Scientist: The target is a bacterial hydrogenase maturation protease. What is the site like?

Colleague: It is largely helical, with hydrophobic side chains bordered by mostly acidic ones. All structures and binding outcomes here come from computer modelling, not measurement.

Scientist: The target sequence is: MLVVGVGHELRGDDGVGPWVAKHIAAASWPGVTAVVLQSSDPSLLFNIWRGFSFVYLIDAVRAPYPVGTILRLNLSHRIRTARLQTTSTHTIDLSEVIELARTLGELPSRLVLYGIVSYSFQLGMGLSPEVEAAARKVVTRLWRAVKQICRTAPQCSVSYNTLCDTR

The starting minibinder is: SKFLKKLKKRLERLASGDFDEDAKKEFRRLLRELIKAFKKVKSSGSSSSSEKEIKEIKELLRYVLDSLYVATQNAERRRASQ

Computed backbone of the complex, before any changes:
Amino acid sequence: MLVVGVGHELRGDDGVGPWVAKHIAAASWPGVTAVVLQSSDPSLLFNIWRGFSFVYLIDAVRAPYPVGTILRLNLSHRIRTARLQTTSTHTIDLSEVIELARTLGELPSRLVLYGIVSYSFQLGMGLSPEVEAAARKVVTRLWRAVKQICRTAPQCSVSYNTLCDTR
Amino acid sequence: SKFLKKLKKRLERLASGDFDEDAKKEFRRLLRELIKAFKKVKSSGSSSSSEKEIKEIKELLRYVLDSLYVATQNAERRRASQ
Repeated sequence: MLVVGVGHELRGDDGVGPWVAKHIAAASWPGVTAVVLQSSDPSLLFNIWRGFSFVYLIDAVRAPYPVGTILRLNLSHRIRTARLQTTSTHTIDLSEVIELARTLGELPSRLVLYGIVSYSFQLGMGLSPEVEAAARKVVTRLWRAVKQICRTAPQCSVSYNTLCDTR
Repeated sequence: SKFLKKLKKRLERLASGDFDEDAKKEFRRLLRELIKAFKKVKSSGSSSSSEKEIKEIKELLRYVLDSLYVATQNAERRRASQ
């Protein structure tokens, strides 16, 4: 499983993707590769996801919803891909990357975007409370996805609850 | 193949120049042109010459993607040096 955190850590809520990816990397989840993309160029994304069947993208998005709203888009299905405006230095539409991957026959079998709604990108401020709370929920949802994938692999019968049991 | 030769020359010219925001825009336009060319060739038939053109277009697509990747990294390094 690949997790890609898109954005810039030092630009307020644009750091939510990197925040999620770094928390997963620090937890050393089995069978999970977590990476940060500071550049929002989709050509980088296409090169990174090659060879992965399960890919999750985490990014700040602008949408007509309250700050901290979590949008889950399954991009591997034949769903009309909504063009989401990202809050960072994105230079190519995500829909173009998906079309390119379909053309080359290299689209992941599961491609999910977790978009976290934000409008705040002040330098050096970290995440707003609403966006941080949403980021923690996304980490929990990704852990459920890891457990589901691990359930289909015989060597992953070991419990992973101890990784998230920090109450 | 005349279309592909023209496209390859455009790519070589862009790759030899400065990798700025204008170059990134041109690489993205080339991506769109290549995808359209692929769809046109794929719809025209399944002869051995069509298979060769499809393979060539895919190779050019990878070349453009690799060039855009390098251009993006170079642009980030230049901004960091200022």

What happens with F38V/K42E, on binder helix 2?

Colleague: Computed binding goes up, making this the baseline. Binder Phe38 rests against target Thr103, which the smaller valine only grazes, and position 42 has no steady contact either way. Binder Arg28 also switches its salt bridge from target Asp41 to Glu96, so the benefit may be indirect.

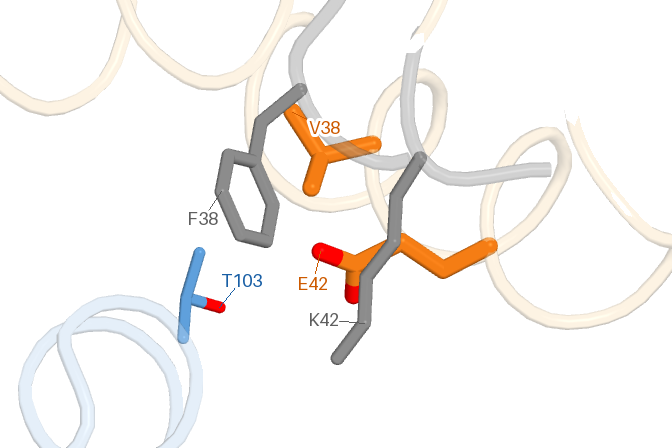
F38V/K42E and target Thr103, with old side chains gray, new ones orange and target residues blue. Only one of the repeated predictions is pictured each time, with dashes for its possible hydrogen bonds; a bond that most other predictions lack is treated as absent in the text.

Scientist: And Y63D/L68Q, on helix 3?

Colleague: Predicted binding is about the same, so the baseline stays. Binder Leu68 skims target Ser43, whereas glutamine sits against it and hydrogen-bonds to Asp41. Binder position 63 stays off the interface. Contacts lost elsewhere may offset the new bond.

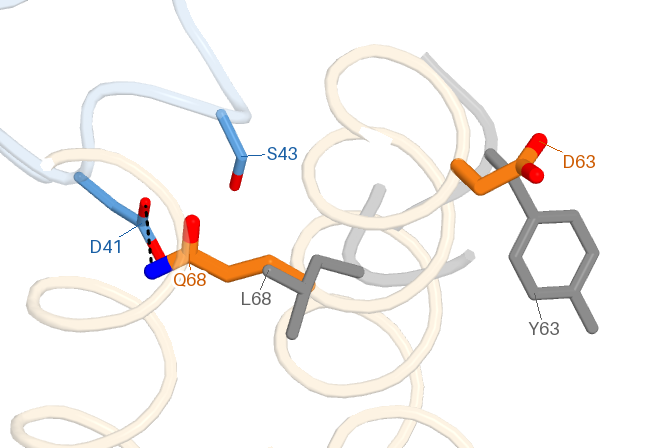
Y63D/L68Q with target Asp41 and Ser43.

Scientist: What about K39H/L65Q/D66V?

Colleague: It is predicted to bind far more weakly, with no reliable placement. In the baseline, binder Leu65 nestles against target Ser43, Phe46 and Leu100, while binder Lys39 and Asp66 pair with target Glu99 and Arg50. Putting a polar group in that greasy patch while removing both charges probably costs too much.

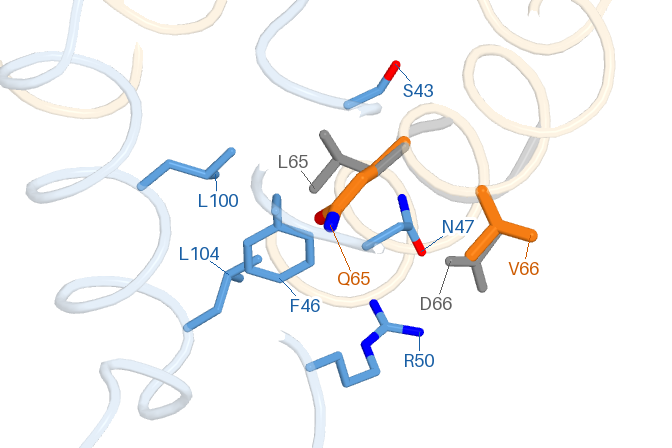
L65Q/D66V overlaid on the earlier pose, near target Phe46, Arg50 and Leu100.

Scientist: How does R28T/R62I/L68Y fare?

Colleague: Computed binding goes down. Binder Thr28 touches target Ile92 but gives up arginine's salt bridge to Glu96. Binder Ile62 still meets target Leu104, but loses the bond to its backbone and the bridge to Glu106. Binder Tyr68 gains a hydrogen bond to target Asp41 as binder Thr72 loses one, so the missing bridges seem the likelier cause.

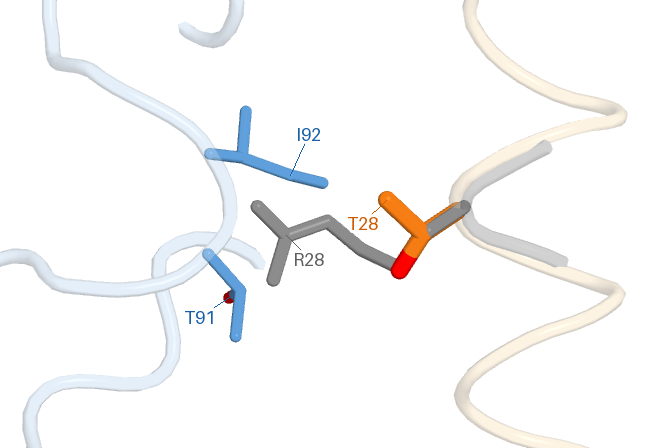
R28T near target Thr91 and Ile92, with the old binder overlaid on the new pose.

Scientist: What does L31F/L65E do?

Colleague: Computed binding drops sharply, and no dependable complex emerges. Both binder leucines, on helices 2 and 3, contact target Leu100 in the baseline. Burying glutamate's charge there is probably costly, though the bulkier phenylalanine may contribute.

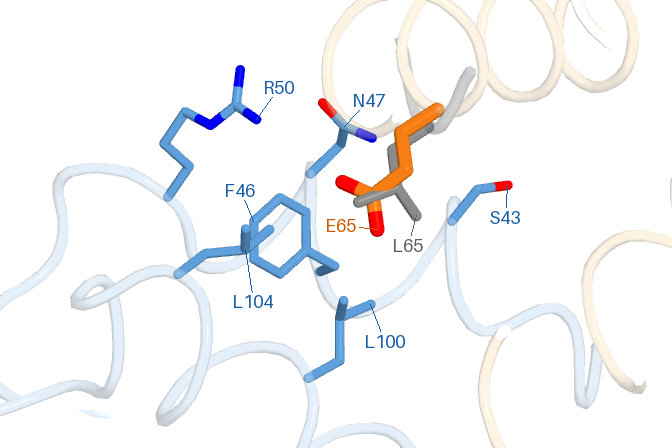
L65E overlaid on the earlier pose, near target Ser43, Phe46 and Leu100.

Scientist: And the trial with L31R/I35L/L68Q?

Colleague: This design is predicted to bind more tightly and becomes the baseline. Binder position 31 trades target Leu100 for contact with Pro42 and a salt bridge to Glu96, which binder Arg28 relinquishes. Binder Leu35 keeps target Glu99 and Leu100 and adds Thr103, while binder Gln68 again bonds to target Asp41. That glutamine brings no gain alongside Y63D, so the helix 2 swaps may matter more, though none is isolated.

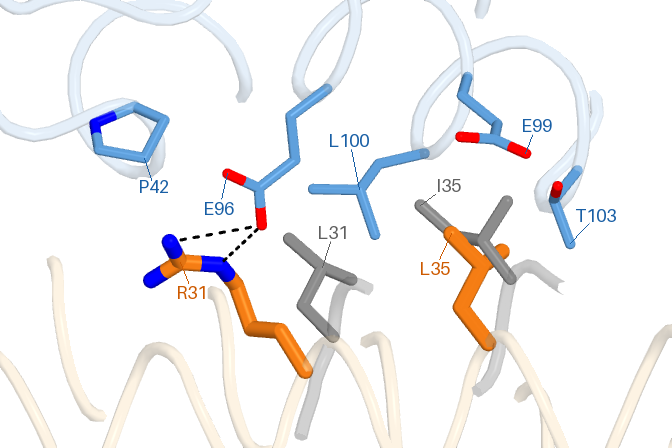
L31R/I35L with target Pro42, Glu96, Glu99, Leu100 and Thr103.

Scientist: What comes of R31E/R62E/T72R?

Colleague: Much weaker predicted binding, without a trustworthy pose. Binder Arg31 and Arg62 pair with target Glu96 and Glu106, so reversing their charges likely turns attraction into repulsion. A long arginine may also fit poorly where binder Thr72 bonds to target Asp41 and touches Leu44.

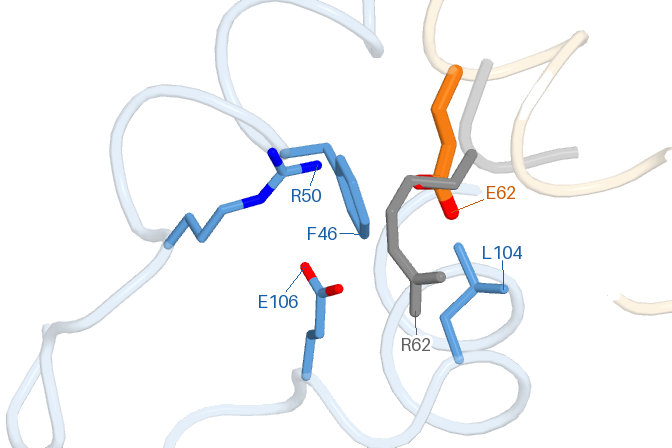
R62E overlaid on the earlier pose, near target Arg50, Leu104 and Glu106.

Scientist: How about K24A/Q68R/Y69A?

Colleague: Computed binding goes down steeply, even though binder Arg68 turns the hydrogen bond with target Asp41 into a salt bridge. Binder Tyr69 lies against target Leu44 and Asn47, which alanine hardly reaches, and binder position 24 has no steady partner. Losing the ring's broad surface is a plausible cause.

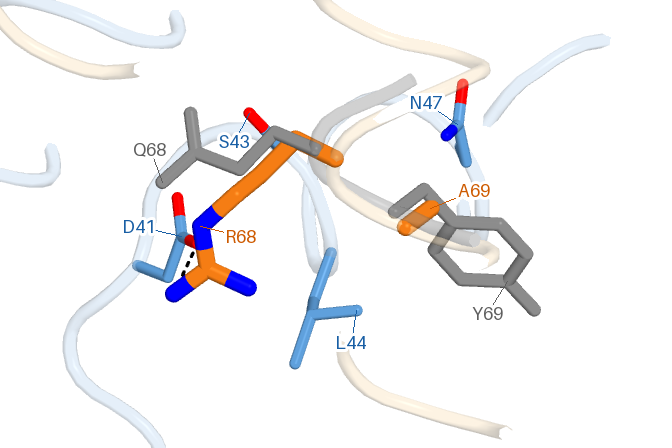
Q68R/Y69A with target Asp41, Ser43, Leu44 and Asn47.

Scientist: And K58Q/R62Y/L65Y, all on helix 3?

Colleague: The variant is predicted to bind far more weakly, and its placement is uncertain. Tyrosine may be too large for binder Leu65's spot against target Ser43 and Phe46. The swaps also remove binder Arg62's charge beside target Glu106 and may disturb binder Lys58's contacts with target Thr103 and Leu104.

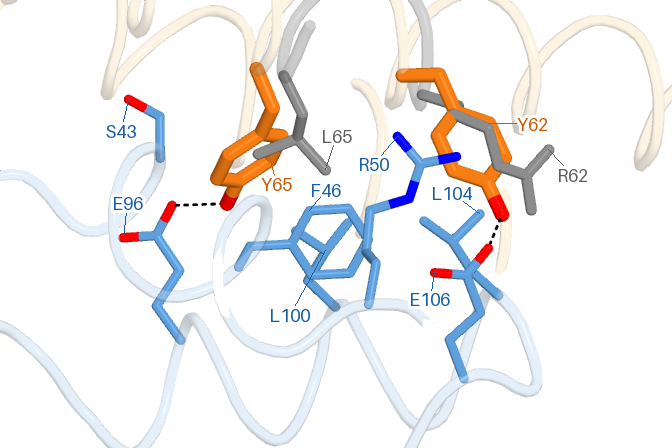
R62Y/L65Y with target Ser43, Phe46, Leu100, Leu104 and Glu106.

Scientist: What happens with R31Y/K39L/Q68M?

Colleague: There is a large fall in computed binding. Binder Tyr31 lies against target Pro42, Glu96 and Leu100 but forms no salt bridge. Binder Leu39 lets go of target Glu99, and binder Met68 keeps target Ser43 without bonding to Asp41. Nonpolar contact apparently cannot replace polar partners for these acids.

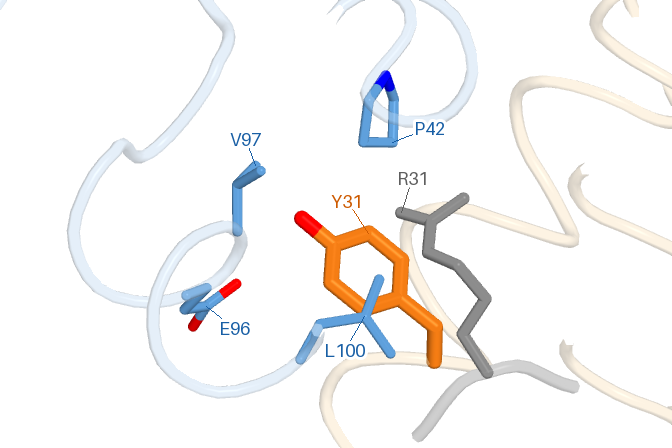
R31Y with target Pro42, Glu96, Val97 and Leu100.

Scientist: And L35A/D66T?

Colleague: Computed binding goes down a long way. Binder Leu35 spans target Glu99, Leu100 and Thr103, whereas alanine only brushes Thr103. Binder Thr66 loses aspartate's salt bridge to target Arg50. Either loss could be responsible.

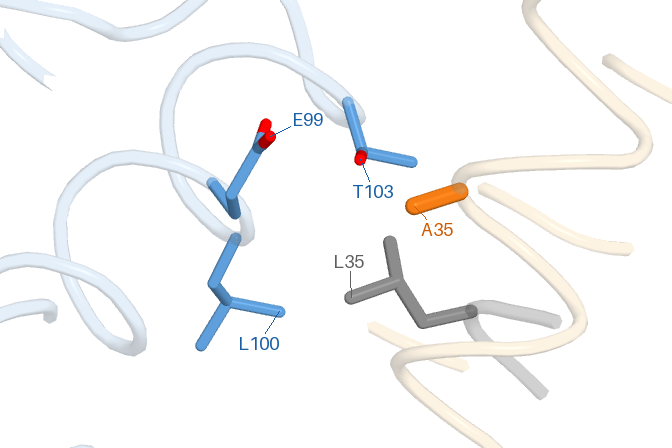
L35A with target Glu99, Leu100 and Thr103.

Scientist: What about S16K/I54A/Q73I?

Colleague: It is predicted to bind more tightly and is carried forward as the baseline. Binder positions 16, on helix 1, and 54, on helix 3, make no lasting target contact, and position 73 only grazes target Leu44 before and after. The contacts don't explain this gain.

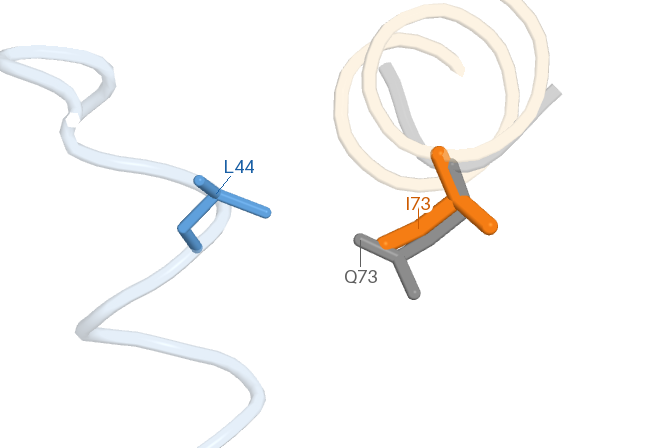
Q73I beside target Leu44.

Scientist: How does K39V/R62L/E76S compare?

Colleague: This one is predicted to bind more weakly. Binder Val39 and Leu62 lose the bridges to target Glu99 and Glu106, and binder Ser76 loses a faint touch on target Ser39 and Leu44. The new leucine meets target Phe46 and Leu104, seemingly too little compensation.

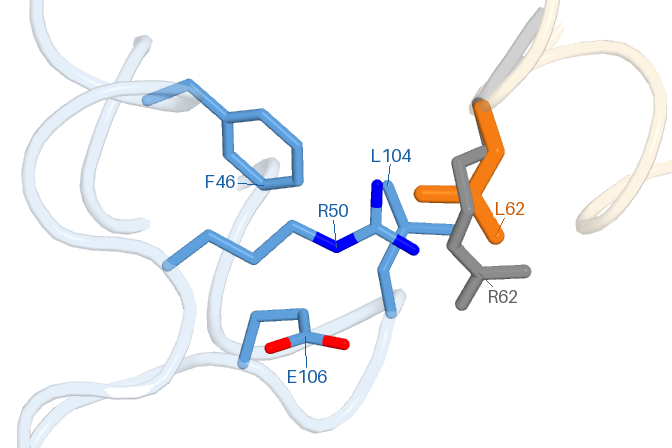
R62L with target Phe46, Arg50, Leu104 and Glu106.

Scientist: And K58L/I73W/E76I?

Colleague: Computed binding falls heavily, leaving no credible pose. Binder Lys58 rests on target Thr103 and Leu104 in the baseline, while binder Ile73 and Glu76 scarcely reach the target. Lysine's long, flexible chain may suit that spot better than leucine, but the cause is unclear.

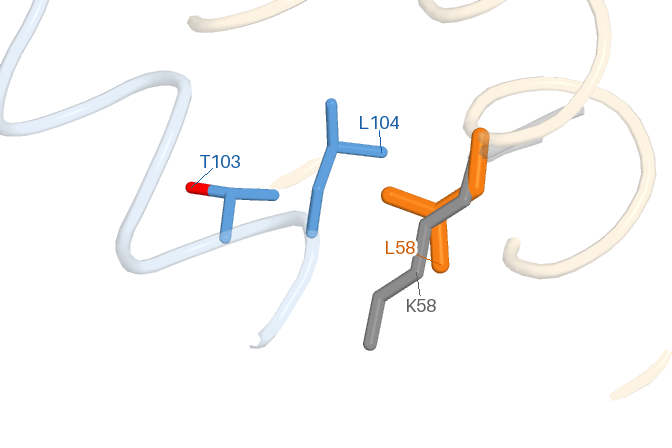
K58L with target Thr103 and Leu104.

Scientist: What does K39R/L65I/E76M do?

Colleague: Computed binding goes up, giving a new baseline. Binder Arg39 preserves the bridge to target Glu99, and binder Ile65 retains target Ser43, Phe46 and Leu100. Binder Met76 exchanges glutamate's glancing contacts for packing against target Leu163, Cys164 and Asp165, on a strand and adjoining loop. That added surface may explain the gain, though the swaps come together.

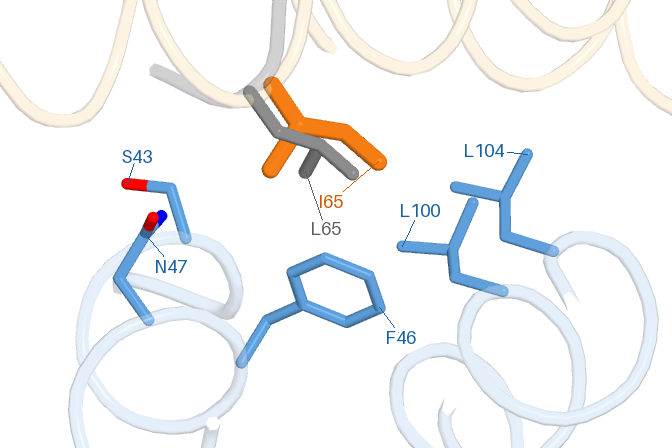
L65I with target Ser43, Phe46 and Leu100.

Scientist: Which design is best overall?

Colleague: That one, predicted to bind far more tightly than the start, with a confidently modelled interface. It carries S16K/L31R/I35L/F38V/K39R/K42E/I54A/L65I/L68Q/Q73I/E76M.

Its sequence is: SKFLKKLKKRLERLAKGDFDEDAKKEFRRLRRELLKAVRKVESSGSSSSSEKEAKEIKELLRYVIDSQYVATINAMRRRASQ

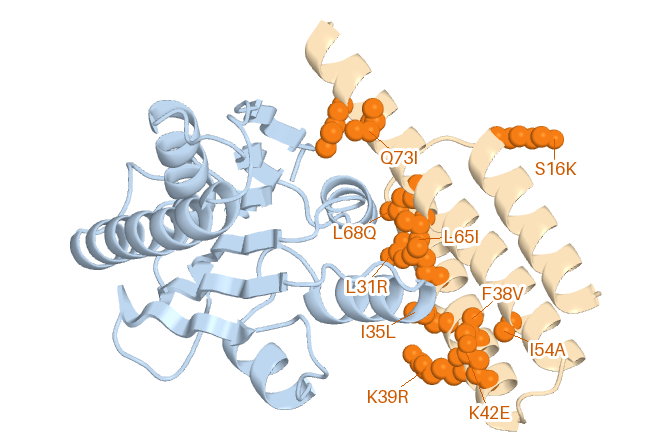
The final complex, with the target pale blue, the binder pale orange and side chains changed from the start as orange spheres.

Scientist: So what does this target want from a binder?

Colleague: The predictions favor a hydrophobic centre: leucine or isoleucine at binder position 65 against target Phe46 and Leu100, supported by binder Leu35, Leu61 and Tyr69. Around it they favor complementary charges, with binder Arg31, Lys39 or Arg39, Arg62 and Asp66 facing target Glu96, Glu99, Glu106 and Arg50, respectively. Binder Gln68 and Thr72 offer hydrogen bonds to target Asp41, and binder Met76 extends the packing.

As far as grouped swaps can show, the things to avoid are polar, charged or aromatic residues at binder position 65, alanine at 35 or 69, and removing or reversing the charges in those salt bridges.